# Changes to a minibinder against phosphoglycolate phosphatase

The target is a bacterial phosphoglycolate phosphatase: MIKLAIFDLDGTLLNTLNDLADSCNYILEKNHFPVHTLDSYKYFVGTGVTKLIERALPSELKNNSGEVERVKKEFIEYYSTHSASKTAPYNGVIEMLKTLNSMNIKLAVASNKFIEGTQSLVKKYFYEINFSSVLGQRAHVPMKPNPQIVYDIMNEIGINNKEEILYIGDTGTDMQTAVNSGIKSVGVLWGFRSEEELKEFGAEYIVSKPDEIIKLIKNI

The starting binder has 67 residues in three helices: MTMLDAFLEVLEEREDEYNEEFFDEALIYAFEKGGEYMLENNTPESEYKKQMDEVYDFFQEYRKEHQ

A model of the two together, with the target as the first chain:
Amino acid sequence: MIKLAIFDLDGTLLNTLNDLADSCNYILEKNHFPVHTLDSYKYFVGTGVTKLIERALPSELKNNSGEVERVKKEFIEYYSTHSASKTAPYNGVIEMLKTLNSMNIKLAVASNKFIEGTQSLVKKYFYEINFSSVLGQRAHVPMKPNPQIVYDIMNEIGINNKEEILYIGDTGTDMQTAVNSGIKSVGVLWGFRSEEELKEFGAEYIVSKPDEIIKLIKNI
Amino acid sequence: MTMLDAFLEVLEEREDEYNEEFFDEALIYAFEKGGEYMLENNTPESEYKKQMDEVYDFFQEYRKEHQ
């Protein structure tokens, strides 16, 4: 029986893509540069703001570190005051998390986002949910797909039986984390990456809606 | 809490792991936390830019000393 569900944050629980894309497009348009589709931003985000800006800039400017820094500063200033306009839990996620809590399943977050930002976002958007552990990137701890964050969550919660743990994420890195940890994985289709990628990196289960996670846990 | 206060808190937790991605995230965090406080206190938007500039000024000096 599953007793612990570990979730990635961005792209799994929390949809941050729209505000990132809107903010970047605003700054690009202000600078008279081409803007991009929301779909393009799925591939621009996830590896830091510098990379986001480099990928979004016109080709002739991508290697101009002065331009990258200038545009990045404008983006950071704008995004930090516009980061909560469309950012919200994915449809059905809050209900799913509440149901898992009512089933006495412990909930945790494991993110490569630095821990202060991770905990701040969980406090802001998931205040009704009882999370037993919320961890992010920390000094001297290797990032996912290294399993250390999973082990740290297991230690904090006091659940050591890997057969009782489910890892839920939206990227190949999440699936690799579960494989490296020796725990069951669920790839979600509503996030950033394709079903093909999730399967390639070892997803044991694939779901297309949050309530399917509840059904899965009840059957395994 | 000012934006600078929030930035300093993050720096103290990470003194020996500074890199470009960390600094970008620390700035966003500091601006968000300070901005939330300023909204709660009906602070004019012109004060936002002033505080952001103060954080950038501190950050540039900090970077020189730790590079």
């Amino acid at each position: 029986m599953i007793k612990l569900a570990i979730f990635d944050l961005d792209g799994t629980l929390l949809n941050t893509l729209n505000d990132l894309a809107d903010s970047c497009n605003y700054i690009l348009e202000k600078n008279h540069f081409p803007v991009h589709t929301l779909d393009s931003y799925k591939y621009f985000v996830g590896t830091g703001v510098t990379k986001l800006i480099e990928r979004a800039l016109p080709s002739e400017l991508k290697n101009n570190s002065g331009e990258v820094e200038r545009v990045k500063k404008e983006f950071i200033e704008y995004y930090s005051t516009h980061s909560a306009s469309k950012t919200a839990p994915y449809n059905g996620v809050i209900e799913m998390l509440k149901t898992l809590n009512s089933m006495n399943i412990k909930l945790a977050v494991a993110s490569n986002k630095f821990i202060e930002g991770t905990q701040s976002l969980v406090k802001k958007y998931f205040y009704e949910i009882n999370f037993s552990s919320v961890l992010g990137q920390r000094a001297h701890v290797p990032m996912k797909p290294n399993p250390q964050i999973v082990y740290d969550i297991m230690n904090e919660i006091g659940i050591n039986n890997k057969e009782e743990i489910l890892y839920i994420g939206d990227t190949g890195t999440d699936m690799q984390t579960a494989v490296n940890s020796g725990i069951k994985s669920v790839g979600v289709l509503w996030g950033f990456r394709s079903e093909e990628e999730l399967k390639e990196f070892g997803a044991e289960y694939i779901v297309s809606k949050p309530d399917e996670i509840i059904k899965l846990i009840k059957n395994i | 809490m000012t934006m600078l206060d929030a930035f300093l808190e993050v720096l103290e937790e990470r003194e020996d792991e500074y890199n470009e991605e960390f600094f970008d995230e620390a700035l966003i965090y500091a601006f968000e936390k300070g901005g939330e406080y300023m909204l709660e206190n009906n602070t004019p938007e012109s004060e936002y830019k002033k505080q952001m500039d103060e954080v950038y000024d501190f950050f540039q000096e900090y970077r020189k000393e730790h590079q």

The site includes a target helix bearing K72, K73, I76, E77 and S80, the nearby V49 and T50, a patch around F114 and E116, and a loop from Q137 to V141. The binder's second helix supplies most of the contacts. All structures and binding outcomes here are computed, not measured.

Mutant 1. E32->D shortens a glutamate in binder helix 2 that rests against target S80 and hydrogen-bonds to S83. With this change, the binder's predicted hold on the target loosens. Aspartate keeps the charge but only grazes S80 and misses S83, so reach probably matters here.

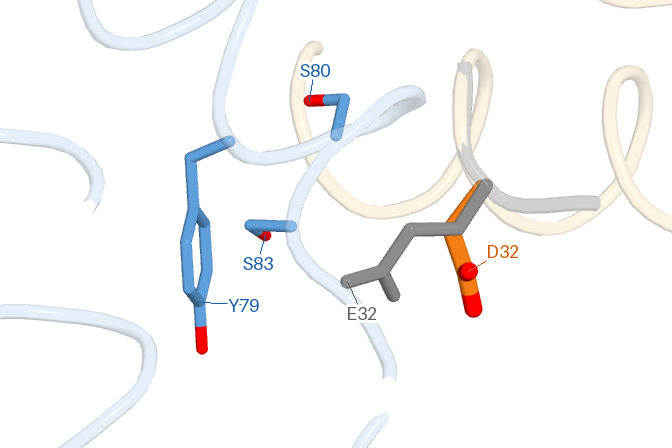
Binder change E32->D, with the old side chain in gray, the new one in orange, and target Y79, S80 and S83 in blue. Each close-up shows one of several predicted models, with close polar atoms joined by dashes; only those that persist from model to model count as bonds in the text.

Mutant 2. K49->I and M52->K alter binder helix 3, where K49 forms a salt bridge with target E77, close to target K73, and M52 leans on E77. This mutant is predicted to stick far worse than the starting design. I49 finds no lasting contact and K52 only brushes E77. Weaker engagement of E77 is a plausible cause, though the changes cannot be judged separately.

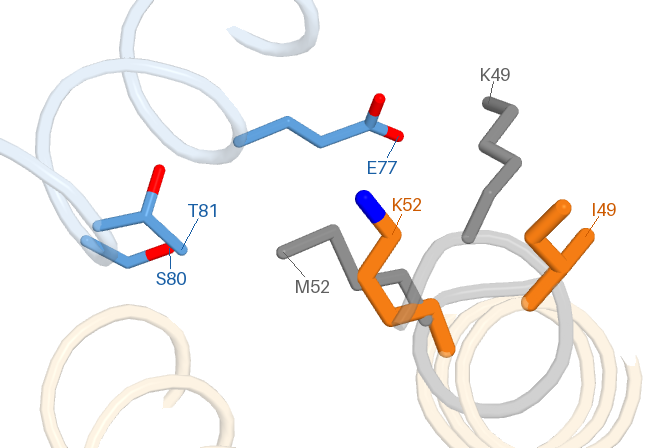
Binder changes K49->I and M52->K beside target E77, S80 and T81.

Mutant 3. R14->N replaces an arginine in the binder's first loop that salt-bridges to target E116 and hydrogen-bonds to the side chain and backbone of Q137. The change greatly decreases predicted affinity. Asparagine merely skims this region, probably because it lacks the length and positive charge to link those partners.

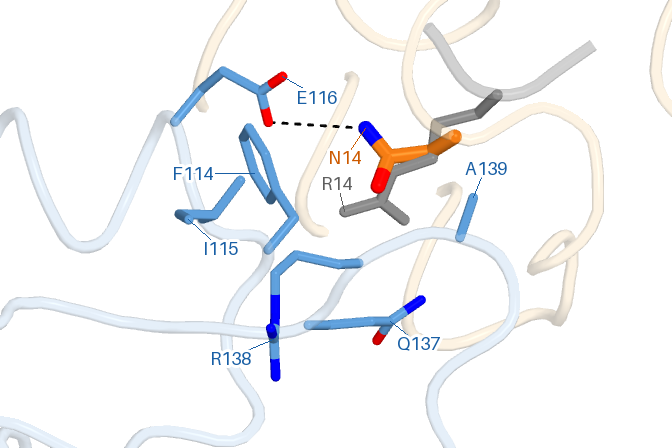
Binder change R14->N among target F114, E116, Q137, R138 and A139.

Mutant 4. F31->S and K49->Y replace a helix 2 ring lying on target I76, E77 and S80, and the lysine paired with E77. Engineered into the starting design, they sharply loosen predicted binding. No reliable bound arrangement emerges, so the new contacts are unknown. Losing the ring's broad surface, the salt bridge or both could be responsible.

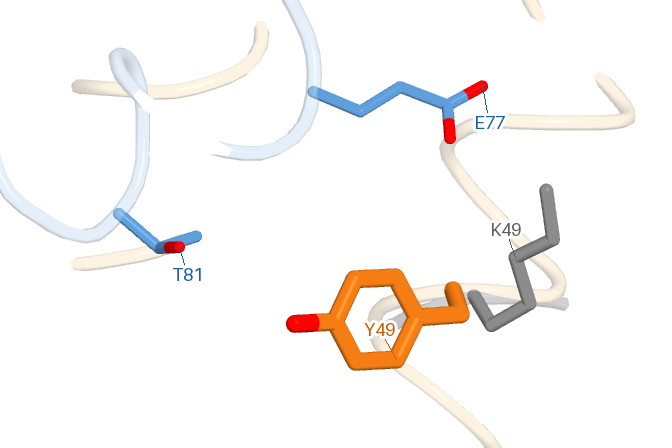
Binder change K49->Y, overlaid on the earlier design's pose, near target E77 and T81.

Mutant 5. D24->M and L27->I both fall in binder helix 2. D24 sits against target V49, K72 and I76, hydrogen-bonding to T50 and salt-bridging to K72, while binder L27 touches target I76. The modelled complex is likely much looser than with the starting design, and the binder cannot be placed with confidence. Methionine cannot reproduce aspartate's polar bonds, and isoleucine's branching may fit poorly, but neither change is tested alone.

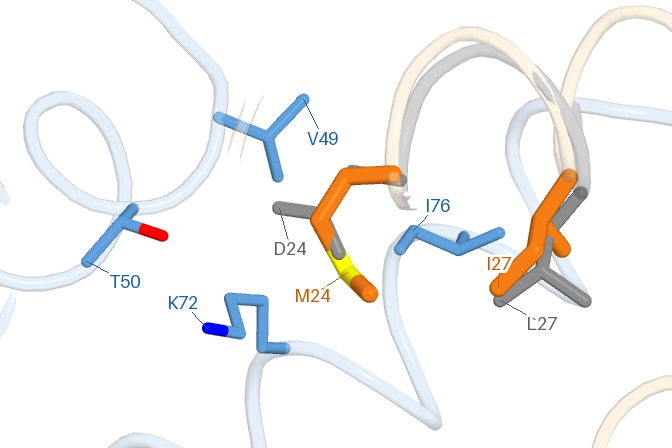
Binder changes D24->M and L27->I with target V49, T50, K72 and I76.

Mutant 6. E25->Q and L39->K alter a helix 2 glutamate lying against target F114 and a leucine with no stable target contact. Introducing them increases predicted affinity, and both are carried forward in the best design so far. Q25 stays on F114 and hydrogen-bonds to its backbone, while binder E20 gains a hydrogen bond to target T50. Removing a charge beside a nonpolar ring may help, although K39, still out of contact, could contribute indirectly.

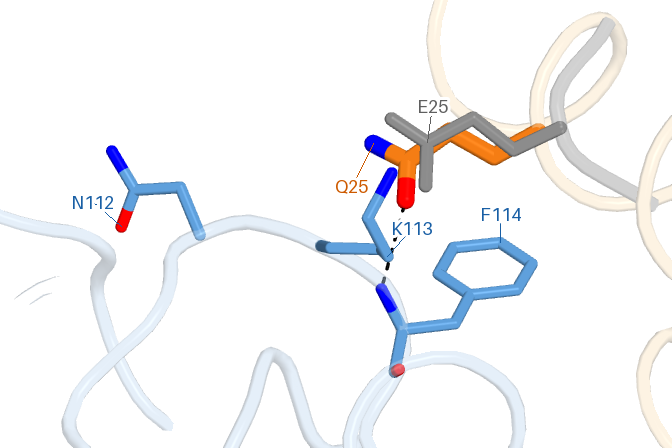
Binder change E25->Q beside target N112, K113 and F114.

Mutant 7. D16->G and Q25->L replace a binder loop aspartate touching target H140 and the glutamine just introduced at target F114. With these changes, the predicted hold loosens greatly. G16 leaves H140, and L25 touches F114 without the hydrogen bond. Leucine's forked shape may be a poor match, or glycine may make the loop too flexible.

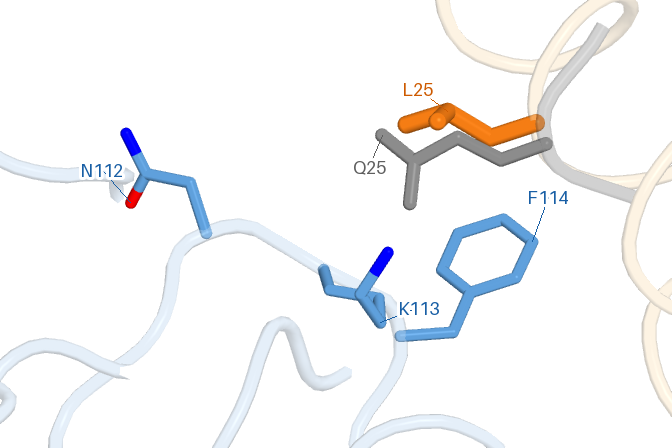
Binder change Q25->L beside target N112, K113 and F114.

Mutant 8. E17->Q and E32->P come together. Binder loop residue E17 touches target A139 and hydrogen-bonds to Q137 and the H140 backbone, while binder E32 meets target S80 and S83. The mutant is predicted to stick about as well as the best design so far, and is not kept. Q17 bonds to target Q137 and the R138 backbone, and P32 loses S83 but stays against S80. Proline usually strains helices, yet it retains packing that aspartate lost, hinting that S80 matters more than S83.

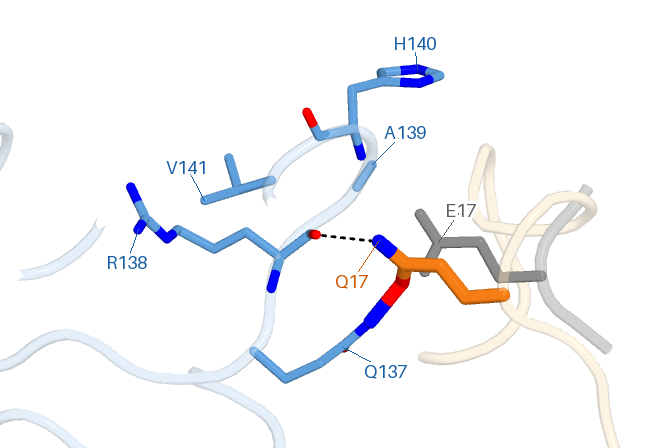
Binder change E17->Q along the target loop from Q137 to V141.

Mutant 9. M52->F puts a ring in place of the helix 3 methionine resting on target E77. The change decreases predicted affinity. F52 reaches target K73, I76 and E77, but binder D24 loses its contact with I76, and binder F31 with E77. The rigid ring may be winning its contacts at its neighbours' expense.

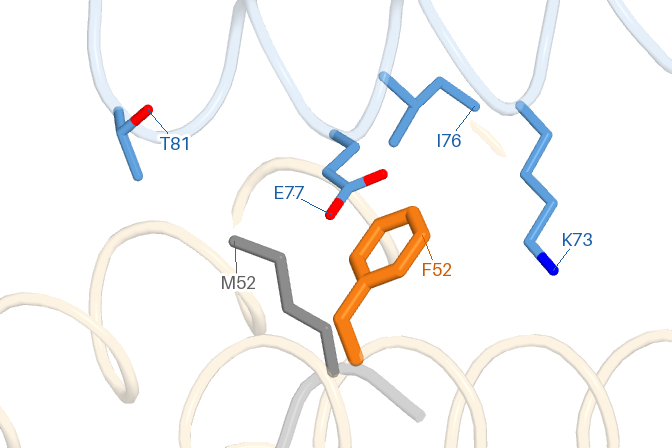
Binder change M52->F against target K73, I76, E77 and T81.

Mutant 10. E17->R reverses the charge of the binder residue contacting target Q137, A139 and H140. Engineered into the best design so far, it roughly preserves predicted binding and is not carried forward. R17 makes no persistent target contact, which suggests that the glutamate's bonds add little overall.

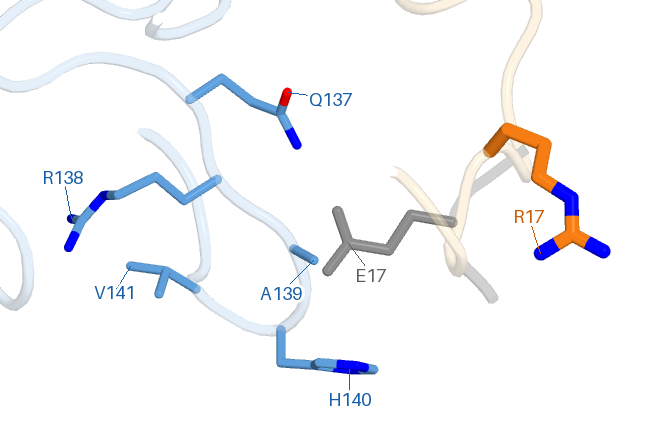
Binder change E17->R near target Q137, R138, A139, H140 and V141.

Mutant 11. E21->L replaces a helix 2 glutamate that hydrogen-bonds to the backbone of target V49. The modelled complex is likely far looser than with the best design so far. L21 touches target M143 instead, and binder E20 loses its bonds to target T50 and K72. Leucine's side chain cannot accept a hydrogen bond, which may unsettle this whole polar cluster.

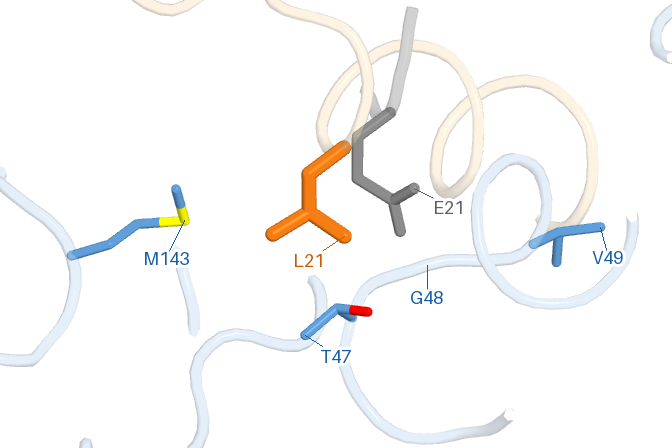
Binder change E21->L with target T47, G48, V49 and M143.

Mutant 12. E20->A trims the helix 2 glutamate that hydrogen-bonds to target T50 and salt-bridges to K72, close to the like-charged E69. Introducing it greatly decreases predicted affinity. Alanine holds no contact with the target, so the lost bonds apparently outweigh any relief from repulsion.

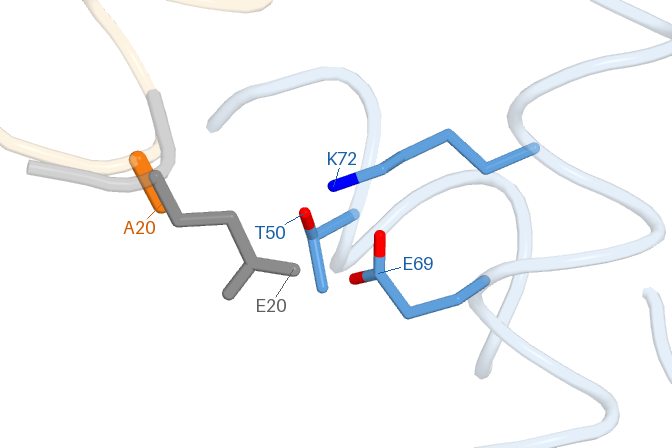
Binder change E20->A near target T50, E69 and K72.

Mutant 13. Y56->D replaces a helix 3 tyrosine lying across target K73 and E77. With this change, the predicted hold loosens sharply. D56 forms a salt bridge with K73, but contacts elsewhere disappear, including binder L27 on target I76 and the bond from binder Q25 to target F114. The ring may help seat the binder in a way a charge pair cannot.

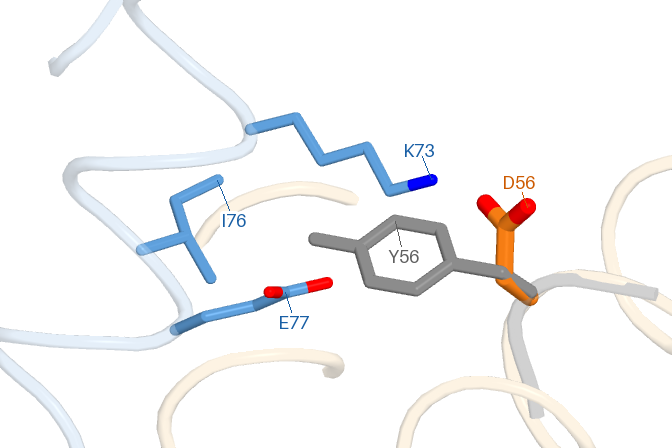
Binder change Y56->D beside target K73, I76 and E77.

Mutant 14. Q25->I changes only the glutamine that lies on target F114 and bonds to its backbone. This mutant is predicted to stick far worse than the best design so far. I25 still touches F114 but has no such bond. Isoleucine also branches right beside the backbone, which may suit this helical position poorly.

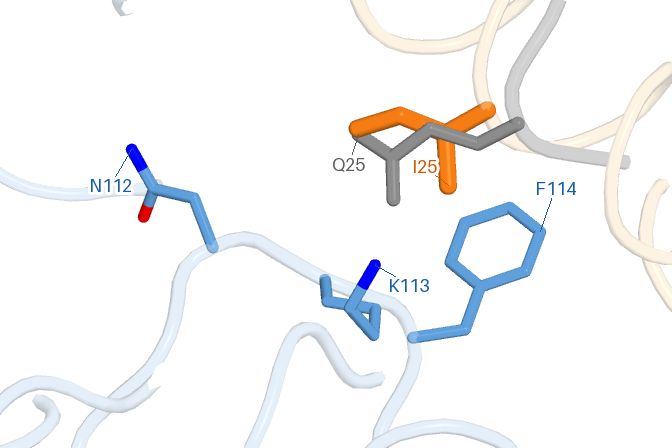
Binder change Q25->I beside target N112, K113 and F114.

Mutant 15. Q25->M replaces the same glutamine at target F114. The change increases predicted affinity and joins K39 in the best design so far. M25 lies on F114 without the hydrogen bond, so that bond appears dispensable, and binder Y29 gains contact with target F114 and G117. Taken together, the variants suggest that position 25 prefers a flexible, uncharged side chain with no branching near its base.

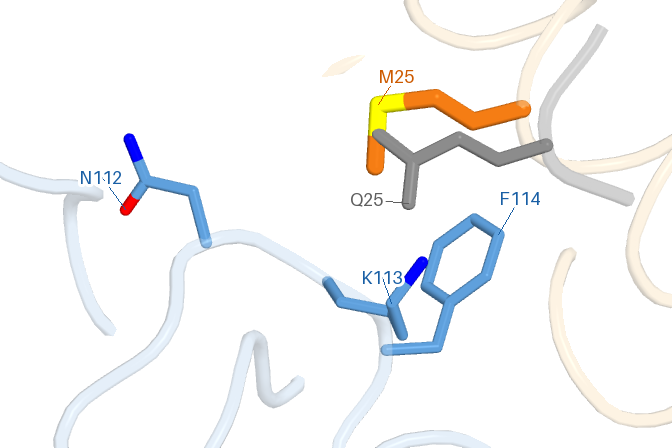
Binder change Q25->M beside target N112, K113 and F114.

Mutant 16. F31->Y and G35->I alter the helix 2 ring on target I76, E77 and S80, and a glycine one turn along that has no lasting contact. Engineered into the best design so far, they tighten predicted binding, and both are kept. Y31 retains the ring's contacts, I35 reaches target S80 and T81, and binder Y56 trades contact with target E77 for a hydrogen bond to E69. Added packing and the removal of a helix-weakening glycine may help, but neither change can take the credit alone.

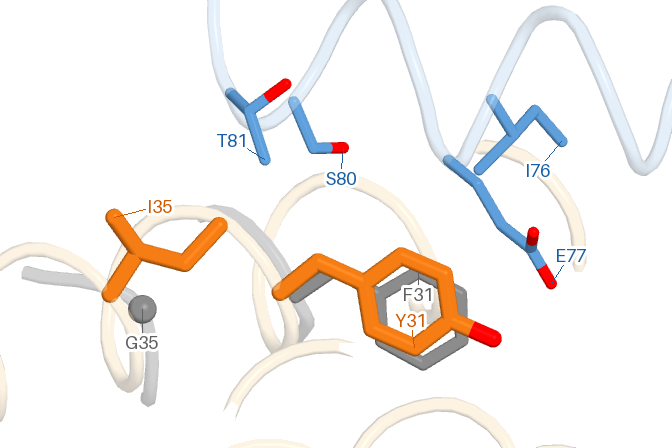
Binder changes F31->Y and G35->I against target I76, E77, S80 and T81.

The best design overall carries E25->M, F31->Y, G35->I and L39->K. It has a confidently modelled interface and is predicted to bind far better than the start.

Its sequence is: MTMLDAFLEVLEEREDEYNEEFFDMALIYAYEKGIEYMKENNTPESEYKKQMDEVYDFFQEYRKEHQ

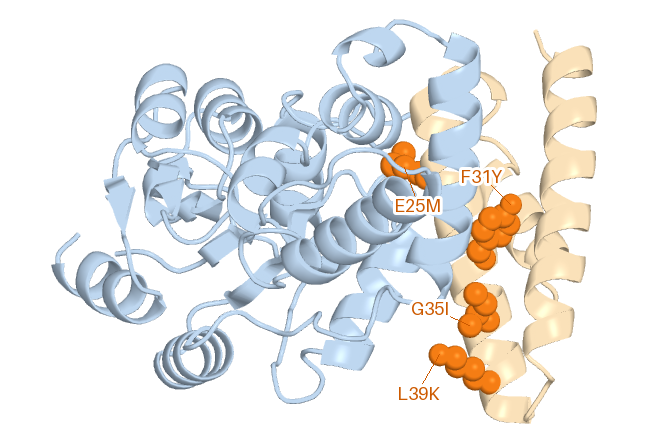
The whole final complex, with the target in pale blue, the binder in pale orange, and side chains that differ from the start as orange spheres.

For this target, the predictions favor a central binder helix that covers F114 and the surface from I76 to T81, supported by charged anchors. At binder position 25, methionine fares best, while isoleucine and probably leucine are ones to avoid. An aromatic ring at 31 together with isoleucine at 35 suits the target helix, as do methionine at 52 and tyrosine at 56.

The favored anchors are binder R14, reaching target E116 and Q137, and the acidic binder residues E20, E21 and probably D24, near target V49, T50 and K72. Binder position 32 seems to need contact with target S80, and binder K49 may be worth keeping opposite target E77, whereas position 17 is tolerant. The predictions disfavor shortening the anchors, making them nonpolar, putting phenylalanine at 52, or exchanging the ring at 56 for a small acid, even when a new contact appears in return.